# Nanobody substitutions against a Croceicoccus lipoyl-binding domain

The target is a lipoyl-binding domain-containing protein from Croceicoccus.

Target sequence: MTAVVVPADLWDDGSTAVLGTWLFSDGEQVTEGAIIAEVMRDKASYEIAAPASGTLRTHVAEDDEIALGAAIGTIE

Starting nanobody, numbered sequentially: QVQLVESGGGLVQAGGSLRLSCAASGFTISEYNMHWYRQAPGKEREWVAAIVAYTGHTHYADSVKGRFTISRDNAKNTVYLQMNSLKPEDTAVYYCNVFLRRKGLPPEHYWGQGTQVTVSS

Backbone model:
């Protein structure tokens, strides 16, 4: 079981962002390296890749506020 | 009935191009994230590209970024994969895929039968 984490250094001012889009749904099989989410901050978008292969479990919904370093899901 | 039909595969020399099509029926492609996967013999299926529901934002695996382009034609209910600068390591069966969550039915992945792409050196 591997946490899907917004990398702590993805942007440099410590501001929060929103989960813009899940490219895969809760319960879906994902492969390591696949882009599984878009995170949106201040008109910039950031790709979040799957850290491992397995079943995606989403912990946040689209439009939820998220911070650097937050766990937004798990891969089982 | 949900159906995905891939076409456009074939034999091409390294450096060449192919355009794959995925004709969909039974759902509206713009309402769902659509994906391309590929599977080479003896290997696990690999995610290749996605086009996001509604927005049409596109995303790619690192191995194909800059060479492949996913697109869709909503009027034809068809997803495309333009493959340029093909390499022998792109040889695989290519599948399009959708995960549907519908009222009264279990969520389910739908796959086409696949189309073979063979890149010769």

All structures and binding outcomes here are computed predictions, not laboratory measurements.

## H59N

The binder's H59, in CDR2, packs against target L23, I35, E38 and E47 and hydrogen-bonds to both glutamates. What happens with asparagine there?

The substitution is predicted to impair binding greatly, and the starting design remains the parent sequence. No reliable complex emerges. Asparagine can form hydrogen bonds, but probably cannot match the ring's reach and packing.

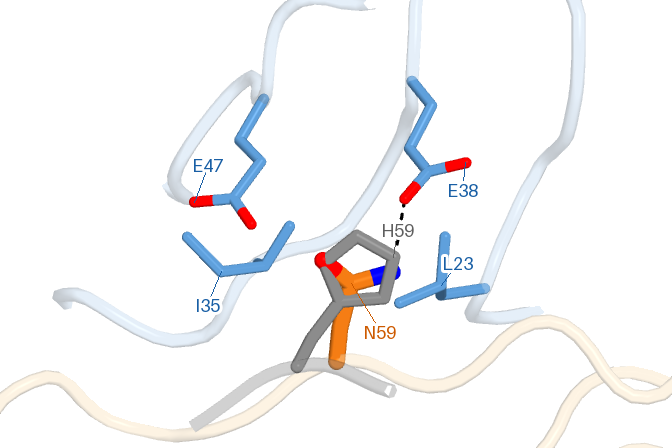
H59N near target L23, I35, E38 and E47, with the old side chain gray, the new one orange and target residues blue. Only one of the repeated predictions is pictured each time, with dashes for its possible hydrogen bonds; a bond that most other predictions lack is treated as absent in the text.

## H57R+F99A

In CDR2, H57 touches and hydrogen-bonds to target E38, while F99 in CDR3 rests on target S25 and E28. How does this variant fare?

It is predicted to improve binding and becomes the parent sequence. R57 forms a salt bridge with target E38 and a hydrogen bond to S45. A99 still touches target E28, which gains a hydrogen bond from binder H109. Arginine plausibly suits the acidic surface, though neither substitution is tested alone.

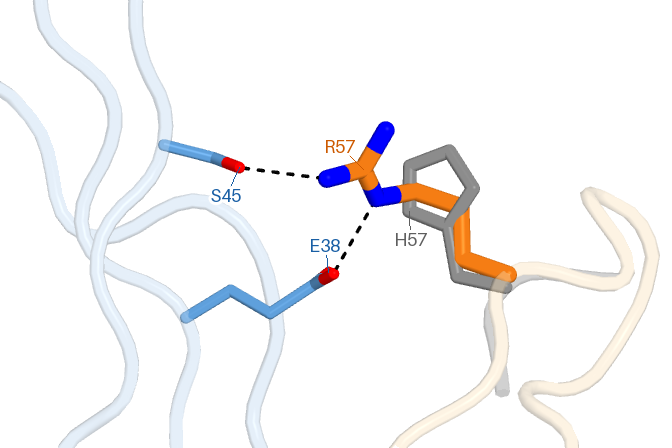
H57R beside target E38 and S45.

## N33V+A50F+R101K

N33 in CDR1 hydrogen-bonds to the backbone of target W22 and L23 and packs against L23. A50 in CDR2 grazes that leucine, and R101 in CDR3 bonds to target D26's backbone. What follows from replacing all three?

The variant is predicted to impair binding severely, and its placement is uncertain. Valine lacks asparagine's hydrogen-bonding amide and phenylalanine may crowd the leucine, but the causes cannot be separated.

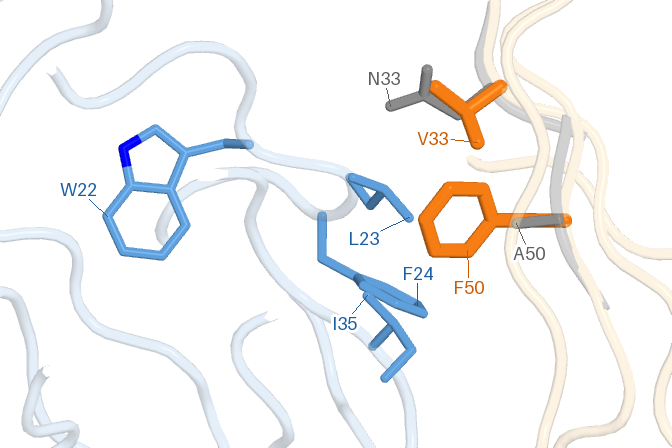
N33V+A50F overlaid on the parent's pose, near target W22, L23, F24 and I35.

## R101Y+P107A

Within CDR3, R101 hydrogen-bonds to target D26's backbone and P107 lies against target E28. What do tyrosine and alanine do here?

Together they are predicted to impair binding sharply, leaving no dependable pose. Losing a positive charge near acidic residues could matter, as could losing proline's rigidity.

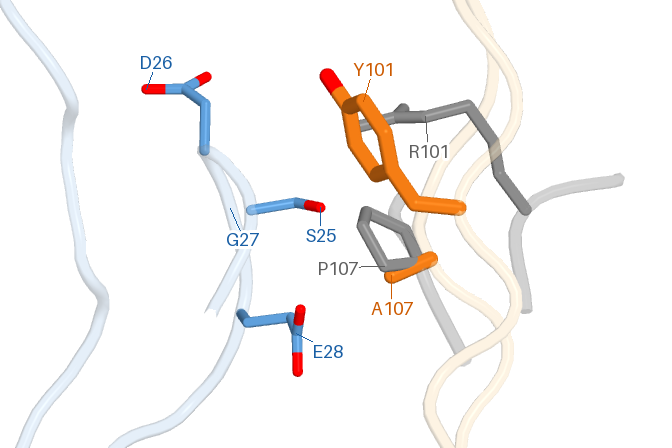
R101Y+P107A overlaid on the parent's pose, near target S25, D26, G27 and E28.

## P107R

The CDR3 residue P107 packs against target E28. How does an arginine beside that glutamate compare?

This substitution is predicted to impair binding greatly. R107 only brushes target S25 and E28 and forms no salt bridge. Proline's compact, rigid ring seems more useful here than a complementary charge.

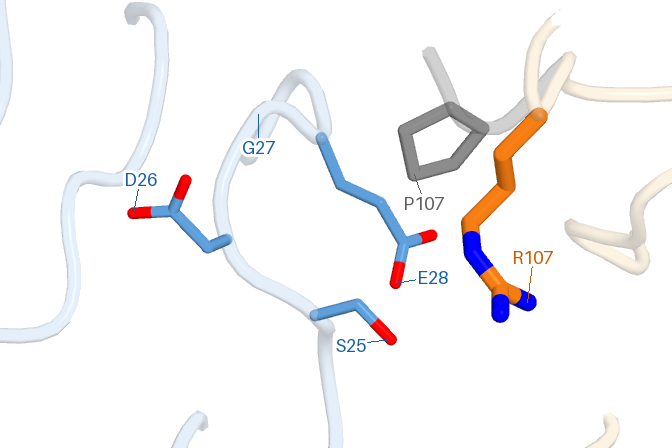
P107R near target S25, D26, G27 and E28.

## R57W+A99N

R57 in CDR2 pairs with target E38 and hydrogen-bonds to S45, while A99 in CDR3 touches target E28. What is the effect of changing both?

The pair is predicted to impair binding heavily, with no convincing docked structure. Tryptophan cannot form the salt bridge, a likely cost, although N99 may also contribute.

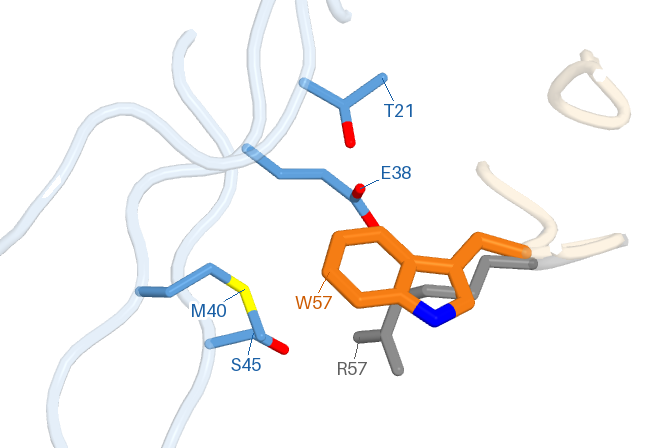
R57W overlaid on the parent's pose, near target T21, E38, M40 and S45.

## I29V+E31D+Y54K

I29 and E31 in CDR1 and Y54 in CDR2 have no consistent contact with the target. Does replacing them matter?

The combination is predicted to improve binding, and it becomes the parent sequence. K54 forms a salt bridge with target E62, while V29 and D31 still make no lasting contact. The new charge pair is the likeliest explanation, though no variant isolates it.

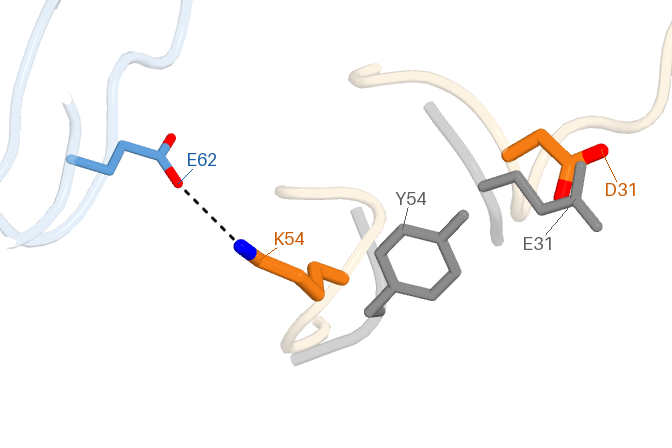
Y54K and E31D, shown with target E62.

## H35R+R57K

H35 in CDR1 packs against target F24, and R57 in CDR2 forms a salt bridge with target E38. How does this pair of basic replacements perform?

It is predicted to impair binding substantially, and no trustworthy pose results. Arginine may fit poorly against the phenylalanine, and lysine keeps the charge at 57 but offers fewer hydrogen-bond donors. Either could be responsible.

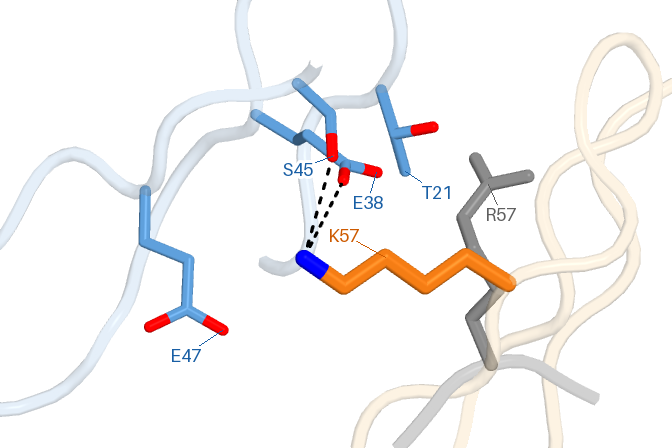
R57K near target T21, E38, S45 and E47.

## R57N

Binder R57, in CDR2, is paired with target E38. What changes with a shorter, neutral amide?

Asparagine is predicted to impair binding greatly. N57 touches and hydrogen-bonds to target E38, but the salt bridge disappears, as does binder A99's contact with target E28. Binder K54 gains a bond to target G20's backbone and a salt bridge with D63, evidently without compensating. Arginine's charge and reach together probably matter at 57.

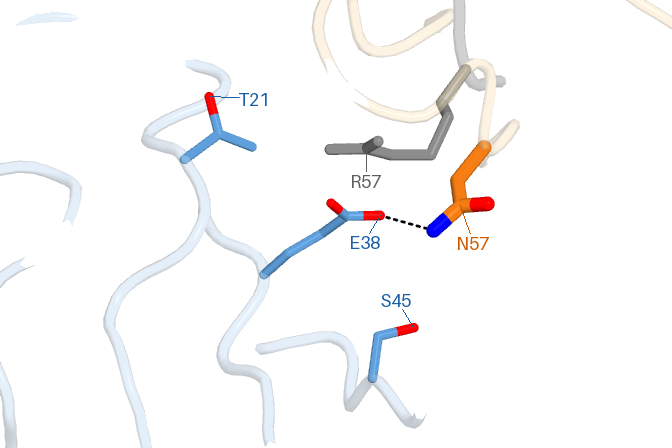
R57N near target T21, E38 and S45.

## A50S+R57K+H109R

In CDR2, A50 lightly touches target L23 and R57 pairs with target E38. H109 in CDR3 lies against target E28 and hydrogen-bonds to Q29's backbone. Where do these substitutions lead?

They are predicted to impair binding severely, with the complex left uncertain. This variant shares R57K with H35R+R57K, hinting that charge alone is insufficient at 57, but lysine is never tested by itself.

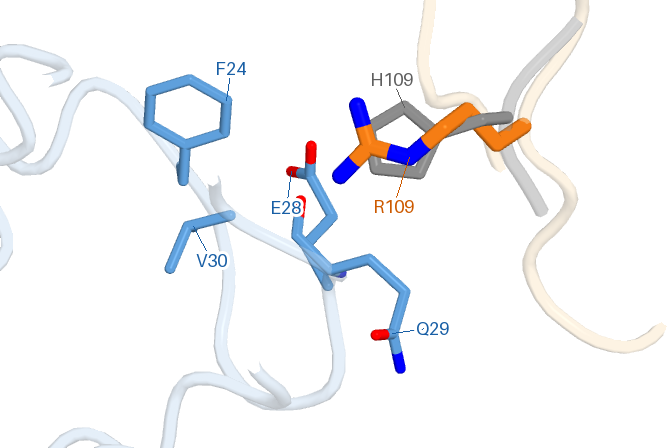
H109R overlaid on the parent's pose, near target F24, E28, Q29 and V30.

## R102G

R102 sits in CDR3 and has no stable target contact. What does removing its side chain do?

Predicted binding is essentially unchanged, and the parent sequence keeps R102. Glycine makes no regular contact either, suggesting that this side chain contributes little.

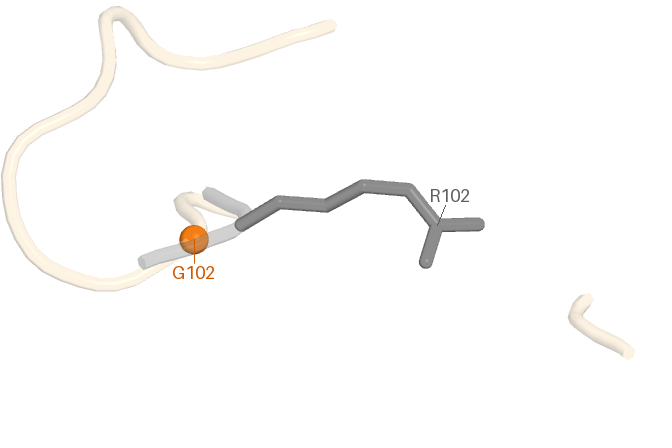
R102G, with no target residue close enough to draw.

## A50V+H59F+R101N

In CDR2, A50 grazes target L23, while H59 packs against target L23, I35, E38 and E47 and hydrogen-bonds to the glutamates. R101 in CDR3 bonds to target D26's backbone. How does this trio compare?

The variant is predicted to impair binding markedly. F59 retains packing on target L23, E38 and E47 but loses I35 and both hydrogen bonds. V50 only skims target L23, and N101 only skims S25. A ring without polar atoms may be inadequate at 59, though the other substitutions could share the blame.

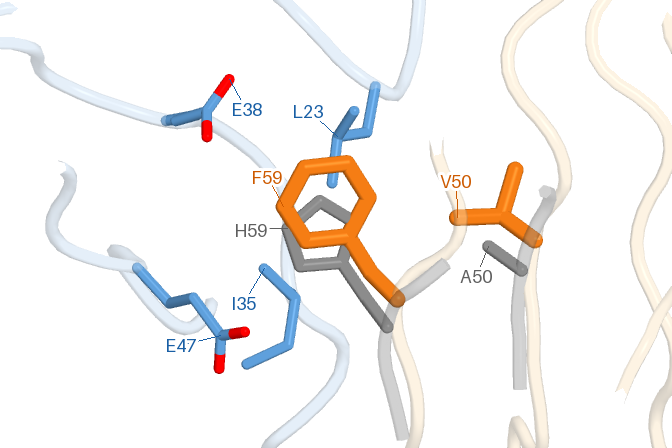
H59F and A50V near target L23, I35, E38 and E47.

## H59N+A99K+P107Y

H59 in CDR2 contacts target L23, I35, E38 and E47. In CDR3, A99 touches target E28 and P107 rests on G27 and E28. What results from changing them together?

These substitutions are predicted to impair binding greatly and yield no reliable pose. H59N has that effect alone, so little can be inferred about K99 or Y107.

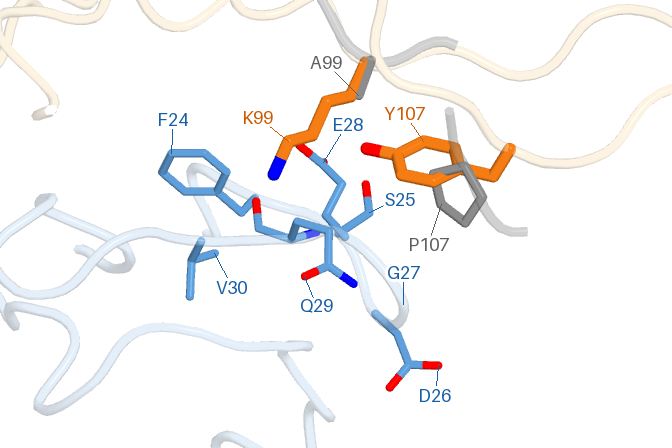
P107Y and A99K overlaid on the parent's pose, near target F24 through V30.

## V52T+K54A+P107G

In CDR2, V52 packs against target L23 and K54 pairs with target E62. P107 in CDR3 contacts target G27 and E28. What should be expected of this variant?

It is predicted to impair binding sharply, with no clear docking position. It puts a hydroxyl beside a leucine, removes a salt bridge and probably loosens CDR3, any of which might be costly.

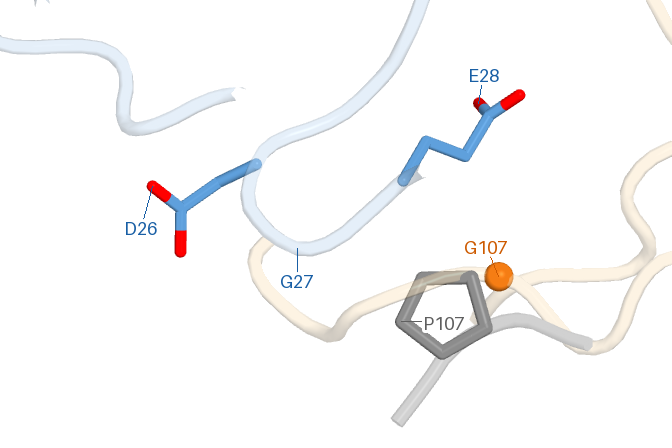
P107G overlaid on the parent's pose, near target D26, G27 and E28.

## N33M+V52N+K54Y

N33 in CDR1 hydrogen-bonds to target L23's backbone. In CDR2, V52 touches that leucine and K54 pairs with target E62. How do the replacements fare?

The set is predicted to impair binding heavily, and its pose is unreliable. A nonpolar residue at 33 and a polar one at 52 plausibly mismatch the leucine's backbone and side chain, while Y54 gives up the salt bridge.

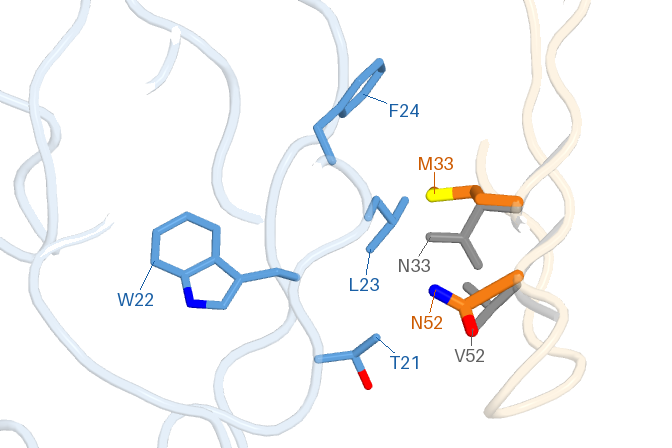
N33M and V52N overlaid on the parent's pose, near target T21, W22, L23 and F24.

## H109S

H109 in CDR3 packs against target E28 and hydrogen-bonds to Q29's backbone. What happens when it becomes serine?

The substitution is predicted to improve binding greatly and is carried into the parent sequence. S109 has no persistent target contact, so its contacts do not explain the gain. A smaller residue might let CDR3 settle more comfortably, but that is speculation.

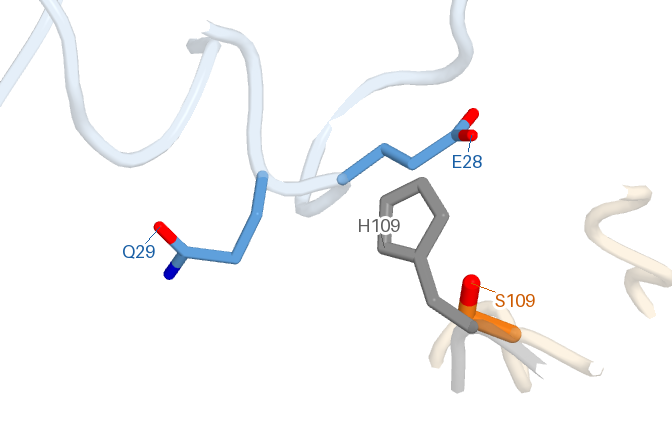
H109S near target E28 and Q29.

## N33L+A99L+R101K

N33 in CDR1 bonds to the backbone of target W22 and L23 and packs against L23. In CDR3, A99 touches target E28, and R101 now only brushes S25 and D26. What effect does this combination have?

It is predicted to impair binding severely, without a credible pose. Leucine cannot supply N33's side-chain hydrogen bonds, although the CDR3 substitutions may matter too.

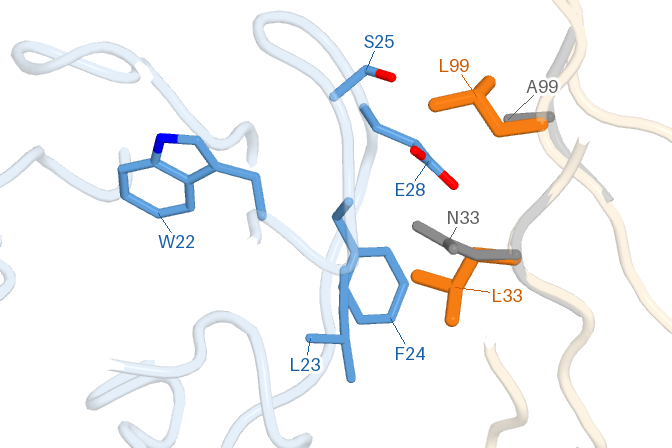
N33L and A99L overlaid on the parent's pose, near target W22, L23, F24, S25 and E28.

## H59I+R101H

H59 in CDR2 packs against target L23, I35, E38 and E47, hydrogen-bonding to the last two. R101 in CDR3 grazes target S25 and D26. How does this variant compare?

The pair is predicted to impair binding greatly, and the complex is poorly defined. Isoleucine cannot bond to the glutamates. Taken with N59 and F59, this suggests that position 59 needs both a ring and hydrogen bonding.

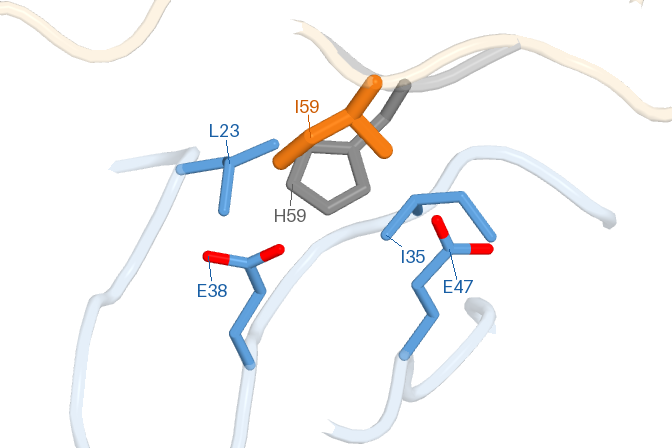
H59I overlaid on the parent's pose, near target L23, I35, E38 and E47.

## N33A+R101M

N33 in CDR1 touches target L23 and bonds to the backbone of W22 and L23, while R101 in CDR3 lightly contacts target S25 and D26. What comes of two nonpolar replacements?

They are predicted to impair binding substantially, leaving the pose unresolved. Lost backbone hydrogen bonds are a plausible cause, but R101's charge near the acidic loop may also count.

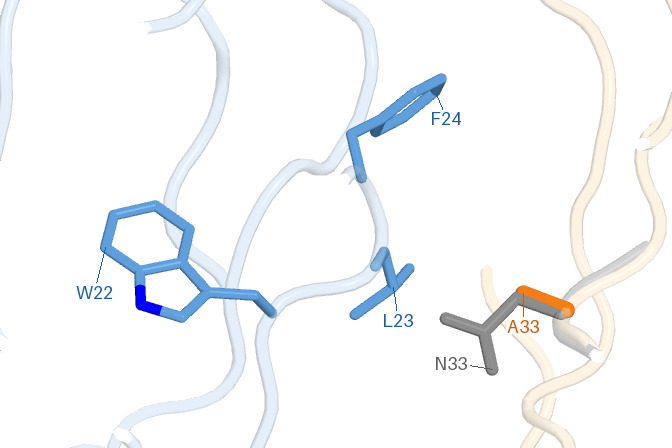
N33A overlaid on the parent's pose, near target W22, L23 and F24.

## The resulting design

The best design carries I29V+E31D+Y54K+H57R+F99A+H109S. It is predicted to improve binding greatly over the start, and its interface is modelled with confidence.

Final sequence: QVQLVESGGGLVQAGGSLRLSCAASGFTVSDYNMHWYRQAPGKEREWVAAIVAKTGRTHYADSVKGRFTISRDNAKNTVYLQMNSLKPEDTAVYYCNVALRRKGLPPESYWGQGTQVTVSS

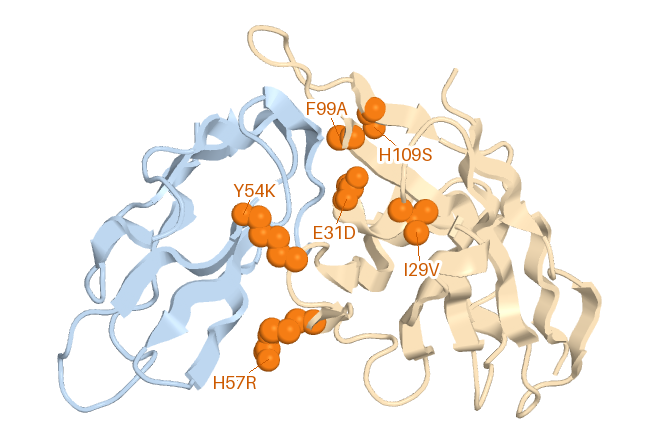
The whole final complex, with the target pale blue, the binder pale orange and side chains that differ from the start as orange spheres.

## What the target wants from a binder

The predictions favor close packing around target L23, F24 and I35, together with polar partners for the nearby glutamates. Binder N33 and H35 hydrogen-bond to exposed target backbone at W22 and L23, while H35, V52 and framework W47 cover the hydrophobic patch. Histidine at binder position 59 combines both roles, packing against the patch and bonding to target E38 and E47.

Positive charge is favored where it reaches a partner: binder R57 with target E38, K54 with E62, and framework K65 with E47. In CDR3, the preferred residues are compact, with A99 against target E28, P107 against S25, G27 and E28, and serine at 109. Binder position 102 appears tolerant.

The clearest things to avoid are asparagine at binder positions 57 or 59 and arginine at 107, each predicted to be very costly alone. Nonpolar residues at 33, polar ones at 52 and replacements for H35, A50 or R101 also look unfavorable, though they appear only alongside other substitutions.